# Substitutions in a minibinder against a Methylobacterium protein

The target was a Methylobacterium protein of unassigned function, possibly a single domain of it.

Target sequence: MSFETMHTLRKAPEVTPLFPELSVVMILRDAVTDDGLPVPAGARGTIVEVYADGEAYEVEFASPVAGTATILAEALAAA

The starting minibinder, 80 residues long: SAAMIFIRYLYQQGRYGILEEDINATARRGGMSVEKVEEFVKRVLEMEIEVPDMEISPKTARKLIPKYADEIIDLIRAAQ

Modelled complex:
């Protein structure tokens, strides 16, 4: 069986994170900032740190609350 | 690259003082002339780099500076 290498790159075992630093993302589930403030699903933030080769991210929010939170990759979408 | 986006972001925010001090520190960190780092920054500022519609705090920007200094050094060395 042969592979279409160009079409399978996203499924290859790569360490490239899904969301690069300084990209804008949206959280898919309610979260809590490091300071304990709630951030509702749909809030936009900026990736400011990548953890564990892209398994988790530090995200900084300016609205509706200011703060940072650690968000799992599956709880983020590109904004 | 994230370093190029960061340089452009700081420029758009009018925070040149941060950028100027970081050029000198980056040159020392990389063991290279200030002029070499300045040239790289000027080239980045002349590029049409898309900066995402992002907002980061000054505290976060200060935390990211050493990381992007290392990336800048790596990029300059790769171009030699």
């Amino acid at each position: 069986m042969s592979f279409e290498t160009m079409h399978t790159l996203r499924k290859a075992p790569e360490v490239t994170p899904l969301f690069p630093e300084l990209s804008v993302v949206m959280i898919l589930r309610d979260a809590v900032t490091d300071d304990g403030l709630p951030v509702p699903a749909g809030a936009r933030g900026t990736i400011v740190e990548v953890y564990a080769d892209g398994e988790a991210y530090e995200v900084e929010f300016a609205s509706p609350v200011a703060g940072t939170a650690t968000i799992l990759a599956e709880a983020l979408a590109a904004a | 690259s994230a370093a190029m986006i960061f340089i452009r972001y700081l420029y758009q925010q009018g925070r040149y003082g941060i950028l100027e001090e970081d050029i000198n520190a980056t040159a020392r960190r990389g063991g290279m002339s200030v002029e070499k780092v300045e040239e790289f920054v000027k080239r980045v500022l002349e590029m049409e780099i898309e900066v995402p519609d992002m907002e980061i705090s000054p505290k976060t920007a200060r935390k990211l500076i050493p990381k992007y200094a290392d990336e800048i050094i790596d990029l300059i060395r790769a171009a030699q």

The site comprised target strand residues L22, V24, R44, T46, V48, E49, E60 and T68, plus loop residues E21 and A62. The structures here were computed rather than measured, so read every effect on binding as a prediction.

At the start, binder helix 1 rested I5 and F6 on target L22. In a binder loop, M54 touched target L22 and T46, E55 touched A62, I56 touched T46, and S57 hydrogen-bonded to E60. In binder helix 4, T60 met target V48 and E60, K67 paired with E21, and Y68 reached E21 and L22.

## 1. R15Y

With R15Y in place, the binder was predicted to outperform the starting design, and it became the running best. Neither side chain at this loop position made lasting contact with the target. Elsewhere, binder E55 gained a backbone hydrogen bond to target T46, binder L64 settled against target V48, and binder K67 hydrogen-bonded to that valine's backbone. The benefit may have been indirect, but the contacts did not show how it arose.

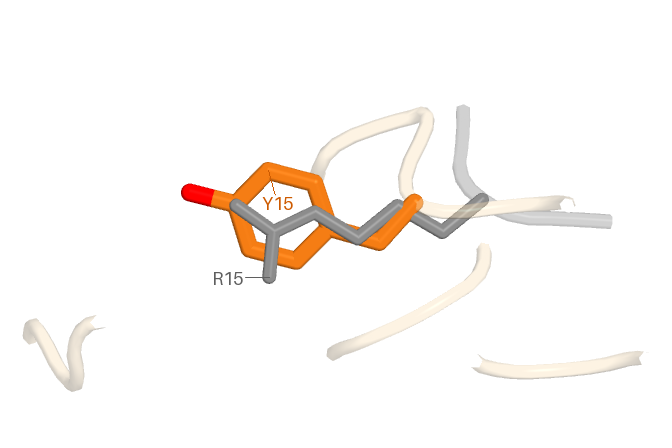
R15Y, with the old side chain gray and the new one orange; target residues, blue in close-ups, are too distant to appear here. Each close-up shows one of several predicted models, with close polar atoms joined by dashes; a bond that most other predictions lack is treated as absent in the text.

## 2. T60H

Once T60H was made, binding was expected to be far poorer than for the running best. This helix 4 threonine had touched target V48 and E60 and hydrogen-bonded to the latter. The mutant could not be placed reliably, so crowding by the larger ring was only a possible explanation.

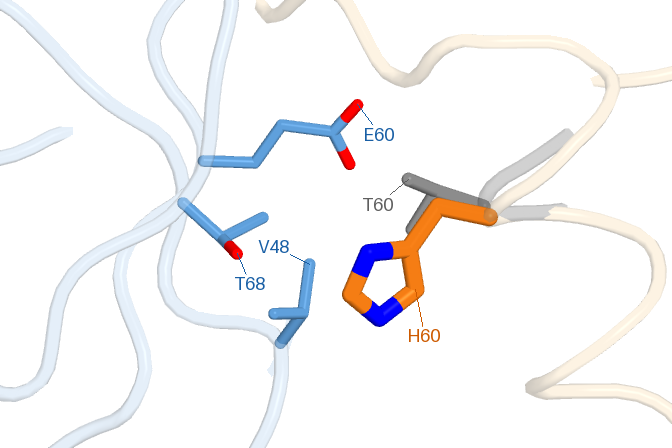
T60H with target V48, E60 and T68.

## 3. I56R

Relative to the running best, I56R greatly weakened the predicted association. The loop isoleucine had leaned on target T46, and arginine left no trustworthy binding arrangement. A long, charged side chain was probably a poor replacement for compact hydrocarbon packing.

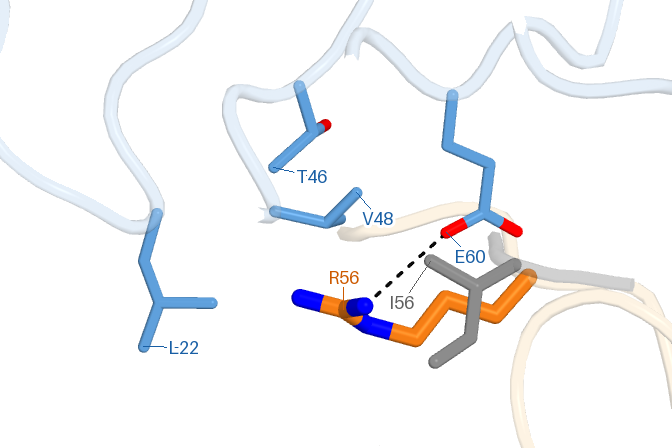
I56R with target L22, T46, V48 and E60, the old binder overlaid on the new pose.

## 4. P52K

P52K probably left the binder holding on less tightly than the running best, going by the models. The loop proline had only grazed target L22, S23 and V24, and lysine kept no consistent contact. Losing that light touch, or adding a long charged chain, may have been the cost.

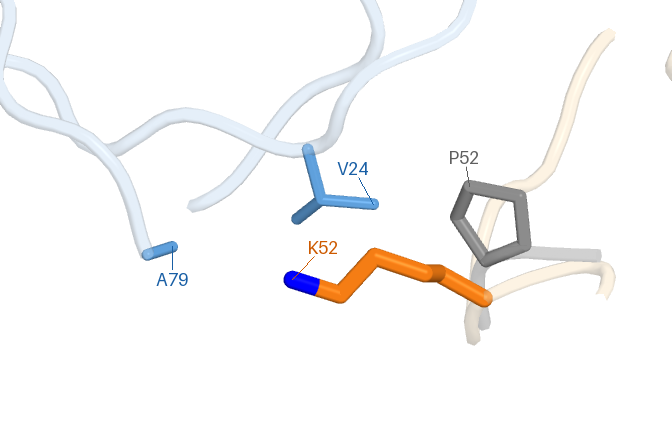
P52K with target V24 and A79, the old binder overlaid on the new pose.

## 5. M54R

With M54R in place, the binder was predicted to fall far behind the running best. The loop methionine had spanned target L22 and T46, whereas the mutant's position on the target was uncertain. Burying a charge against leucine is costly, which could account for the result.

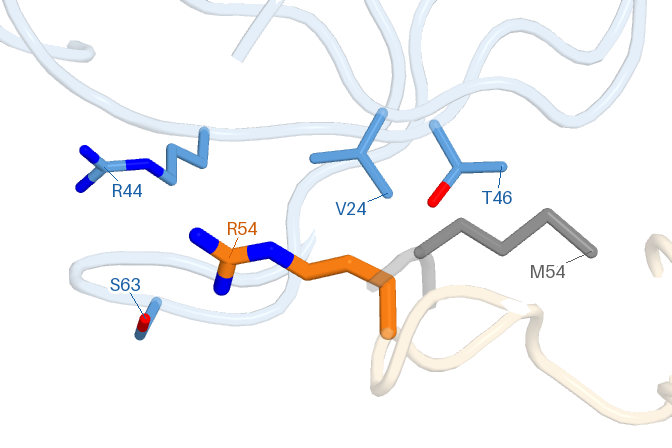
M54R with target V24, R44, T46 and S63, the old binder superimposed on the new pose.

## 6. I5N

After I5N, binding was expected to be much poorer than for the running best. The helix 1 isoleucine had made a hydrophobic contact with target L22, and no convincing complex emerged with asparagine. Its polar amide presumably offered the leucine too little nonpolar surface.

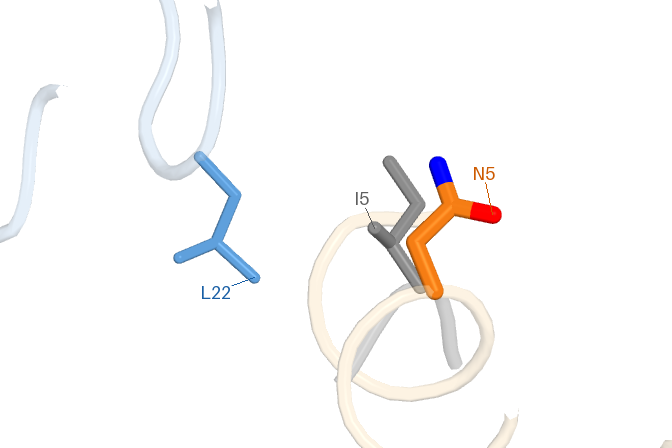
I5N with target L22.

## 7. E55Y

Relative to the running best, E55Y greatly strengthened the predicted association, and it was carried forward alongside R15Y. Both residues at this loop position made a backbone hydrogen bond to target T46 and lay against A62, so the partners alone did not explain the gain. The ring may have covered A62 more fully, and removing a negative charge from an acidic site may also have helped.

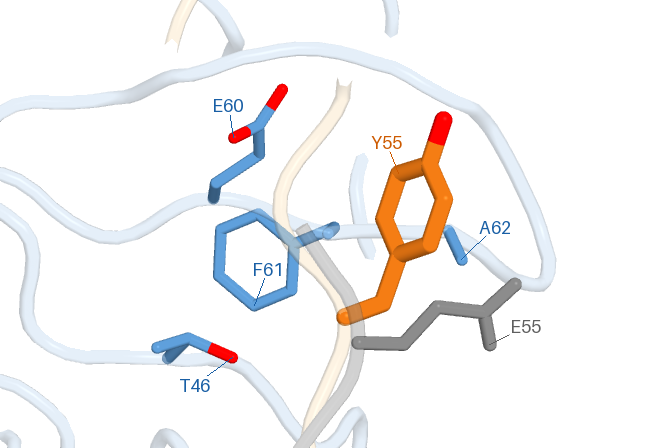
E55Y with target T46, E60, F61 and A62.

## 8. P52A

In the models, P52A left the binder attached about as tightly as the running best, and proline was retained. Alanine brushed target L22 and V24 just as proline had. The loop apparently did not need proline's rigidity, suggesting that lysine's earlier problem was its length or charge.

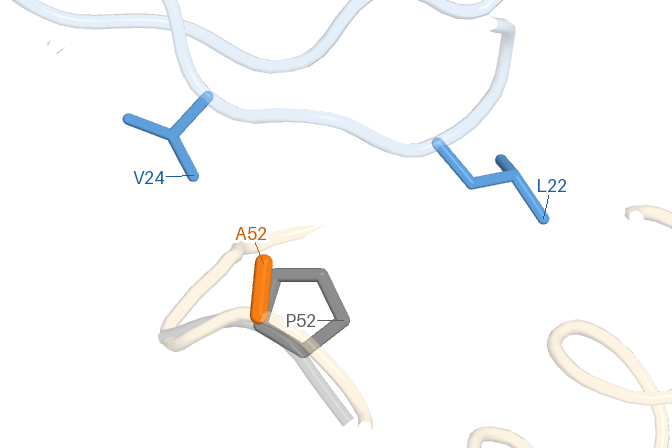
P52A with target L22 and V24.

## 9. Y68E

With Y68E in place, the binder was predicted to underperform the running best by a wide margin. The helix 4 tyrosine had hydrogen-bonded to target E21 while lying against L22; glutamate held neither. The binder also shifted, separating its I56 from target T46 and its L64 from V48, and breaking a salt bridge from its K67 to target E49. Both the missing ring and the added charge could have contributed.

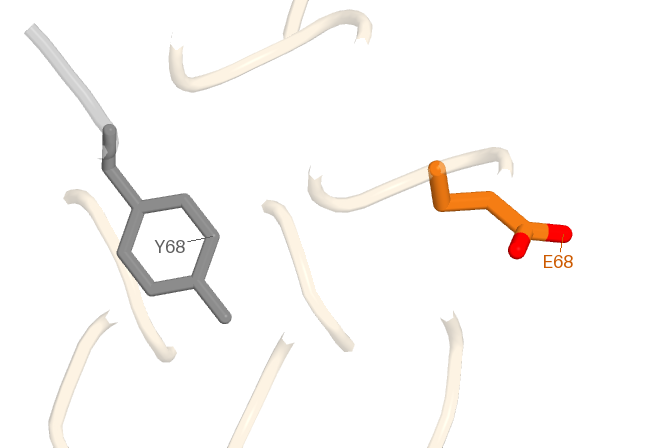
Y68E, the old binder overlaid on the new pose, with no target residue near enough to draw.

## 10. S57K

Once S57K was made, binding was expected to be far poorer than for the running best. The loop serine had hydrogen-bonded to target E60 through both backbone and side chain. Lysine kept the backbone bond and lay against E60 without forming a salt bridge. New packing of binder I56 on target V48 and binder K67 on target E21 did not compensate. A well-placed hydroxyl seemed to matter more here than an opposite charge.

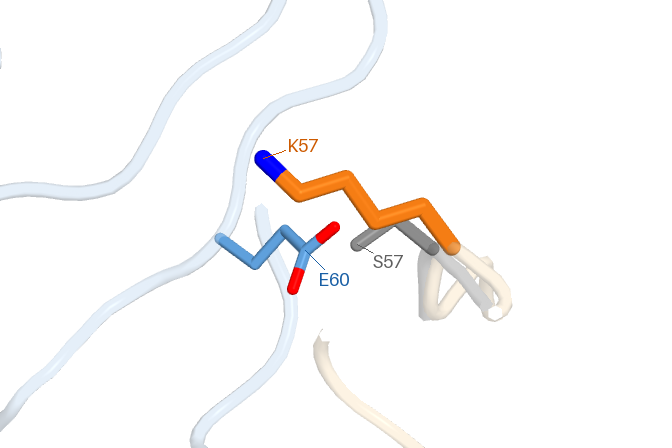
S57K with target E60.

## 11. Y55T

Relative to the running best, Y55T weakened the modelled association. Threonine preserved the loop's backbone bond to target T46 and its contact with A62. Since a backbone bond needs no particular side chain, the difference plausibly lay in threonine's smaller packing surface.

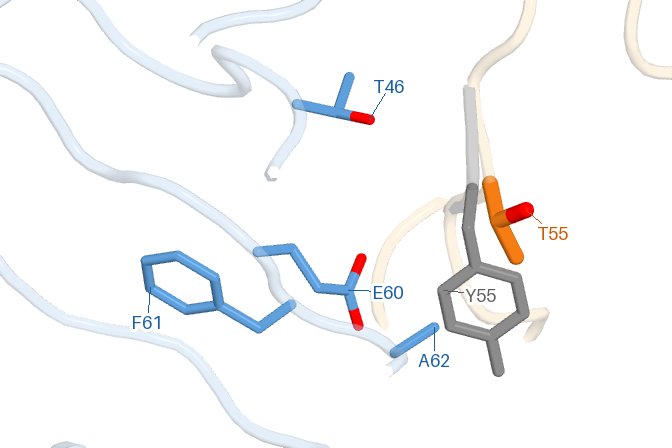
Y55T with target T46, E60, F61 and A62.

## 12. Y55V

Y55V was predicted to leave the binder gripping much less tightly than the running best. The contacts with target T46 and A62 again survived, and binder K67 gained packing against target E21. Being uncharged was evidently not enough at position 55. Valine and threonine both lack a ring and branch close to the backbone, which might suit this loop poorly, though the contacts did not explain valine's larger loss.

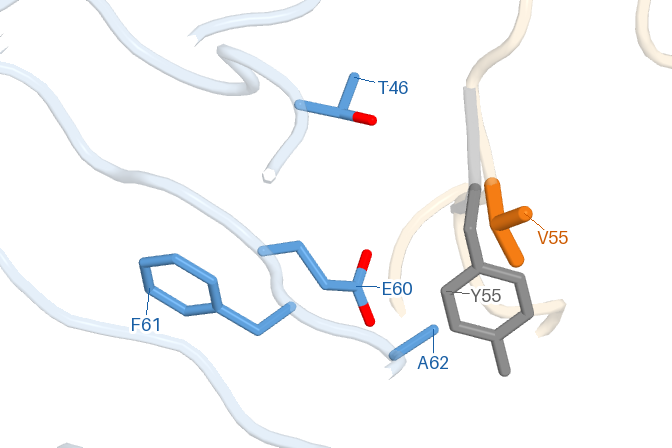
Y55V with target T46, E60, F61 and A62.

## 13. T60H

With T60H in place, now alongside Y55, the binder was predicted to trail the running best badly. This time the mutant had a readable interface: histidine hydrogen-bonded to target E60 and touched E60 and T68, but lost threonine's contact with V48. Threonine's small size may have let it satisfy the acid and the valine together.

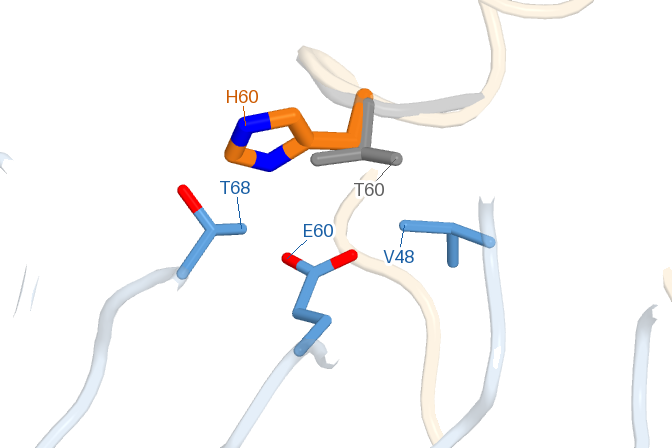
T60H beside target V48, E60 and T68.

## 14. E71R

After E71R, binding was expected to be better, and the running best now carried it with R15Y and E55Y. The helix 4 glutamate had sat near target E21, putting two negative charges together. Arginine formed a salt bridge with that same residue, most likely turning a repulsion into an attraction.

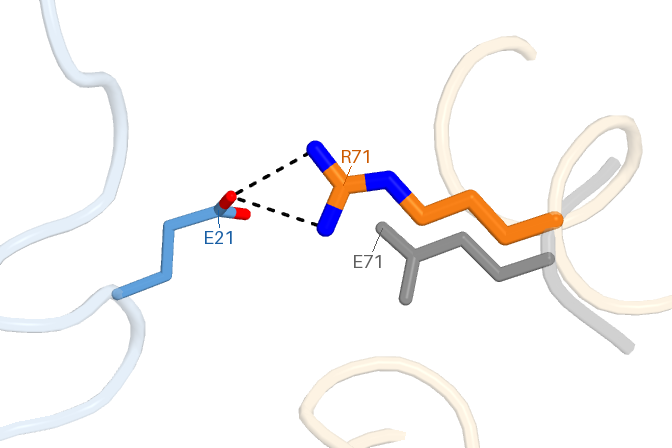
E71R with target E21.

## 15. M54G

Relative to the running best, M54G weakened the computed association. Methionine's packing against target L22 and T46 gave way to glancing contact with V24 and T46. Binder P52 settled onto target L22 and S23, perhaps offsetting part of the loss. Removing this loop side chain appeared less disruptive than arginine had been, although the two mutants had different backgrounds.

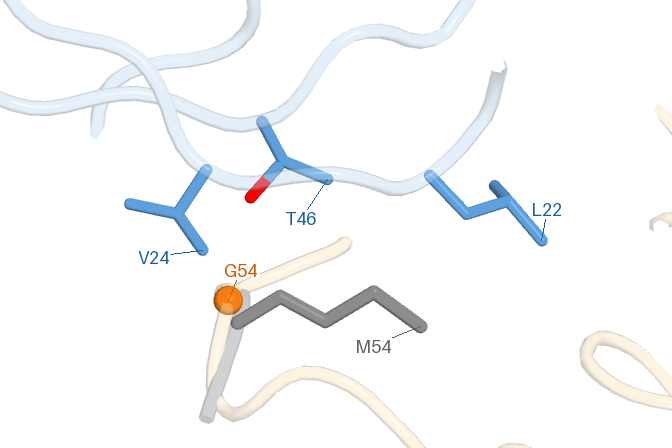
M54G with target L22, V24 and T46.

## 16. Y68N

By prediction, Y68N left the binder far more loosely bound than the running best. Asparagine kept neither tyrosine's hydrogen bond to target E21 nor its packing against L22. Binder K67 lost its bond to the target V48 backbone, while binder F6 and K67 gained packing on target L22 and E21, respectively. So large a loss with a neutral residue suggested that tyrosine's reach and ring mattered in themselves.

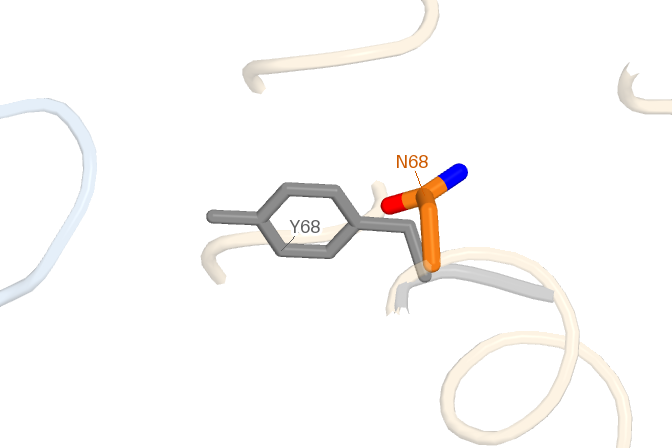
Y68N, the old binder superimposed on the new pose, with no target residue close enough to show.

## 17. L64F

With L64F in place, the binder was predicted to underperform the running best. The helix 4 leucine had rested on target V48, and phenylalanine touched both V48 and E49. Despite the wider contact, the rigid ring may have fitted less well, or crowded the acid that binder K67 paired with.

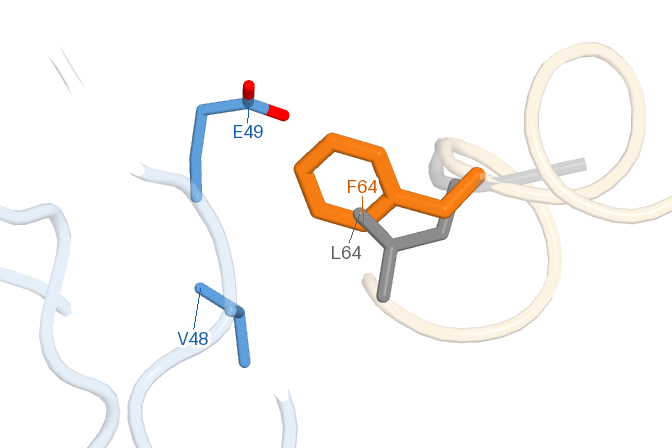
L64F with target V48 and E49.

## 18. I56S

Once I56S was made, binding was expected to be much poorer than for the running best. Isoleucine had nestled against target T46, and the serine mutant had no dependable placement. A small polar residue and a large charged one had now both fared badly, pointing to a need for hydrophobic bulk at this loop position.

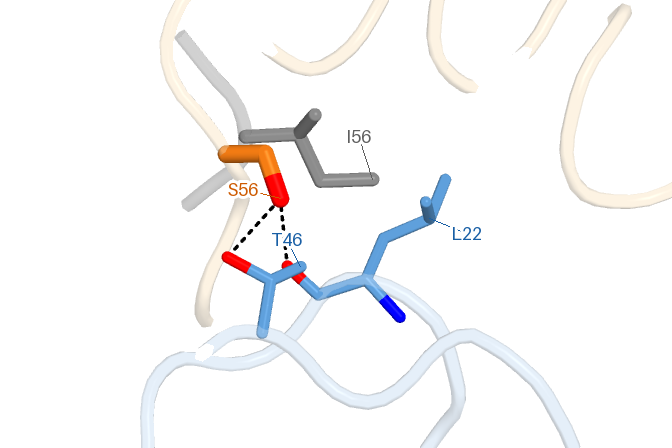
I56S with target L22 and T46, the old binder overlaid on the new pose.

## 19. Y68E

Relative to the running best, which now included R71, Y68E sharply weakened the predicted association. Tyrosine's contacts with target E21 and L22 were replaced by a negative charge close to E21. Added packing of binder F6 on target L22 and binder K67 on target E21 did not rescue it. Repulsion probably compounded the loss of the ring.

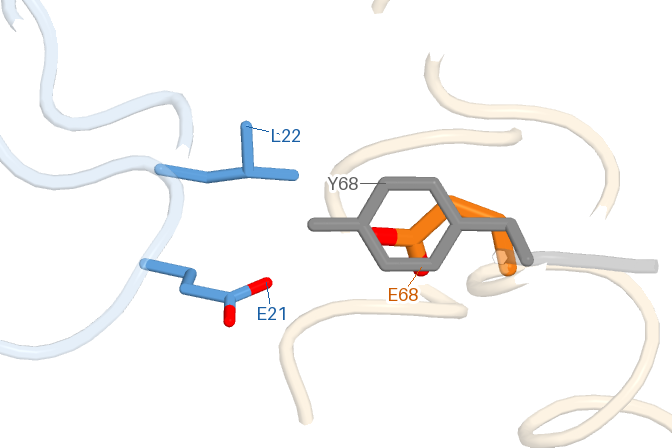
Y68E with target E21 and L22.

## What this target wants from a binder

The best design was mutant 14, combining R15Y, E55Y and E71R. It was predicted to bind far better than the start, with a confidently modelled interface.

Final sequence: SAAMIFIRYLYQQGYYGILEEDINATARRGGMSVEKVEEFVKRVLEMEIEVPDMYISPKTARKLIPKYADRIIDLIRAAQ

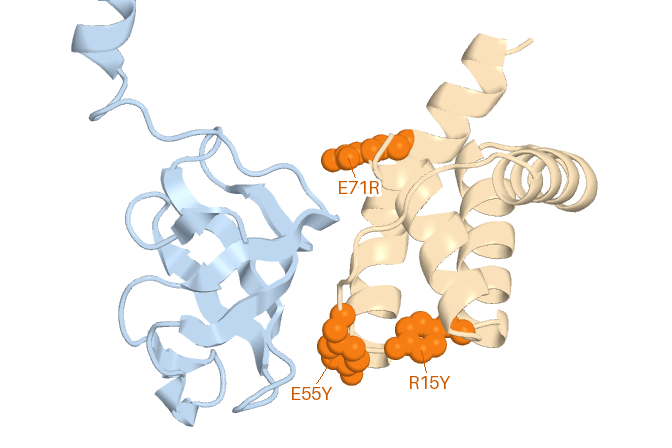
The final complex, with the target pale blue, the binder pale orange and the side chains that differ from the start as orange spheres.

The predictions favored nonpolar side chains over target L22, T46 and V48, supplied by binder I5, M54, I56 and L64. Around them, they favored hydroxyl groups facing the target's acids: small S57 and T60 for target E60, and aromatic Y68 for target E21 and L22. Positive charge suited binder positions 67 and 71, where lysine bridged target E21 and E49 and arginine paired with E21. Tyrosine was the best residue tried at binder position 55, against target A62, and it helped at position 15 without a lasting contact.

The predictions argued against polar or charged replacements at binder positions 5, 54 and 56, stripping the side chain from 54, and enlarging 57, 60 or 64. They also disfavored giving up either interface tyrosine or placing an acid near target E21. Binder position 52 tolerated alanine but not lysine. Even at this acidic site, added positive charge was predicted to help only where it replaced a like-charge pairing with a salt bridge.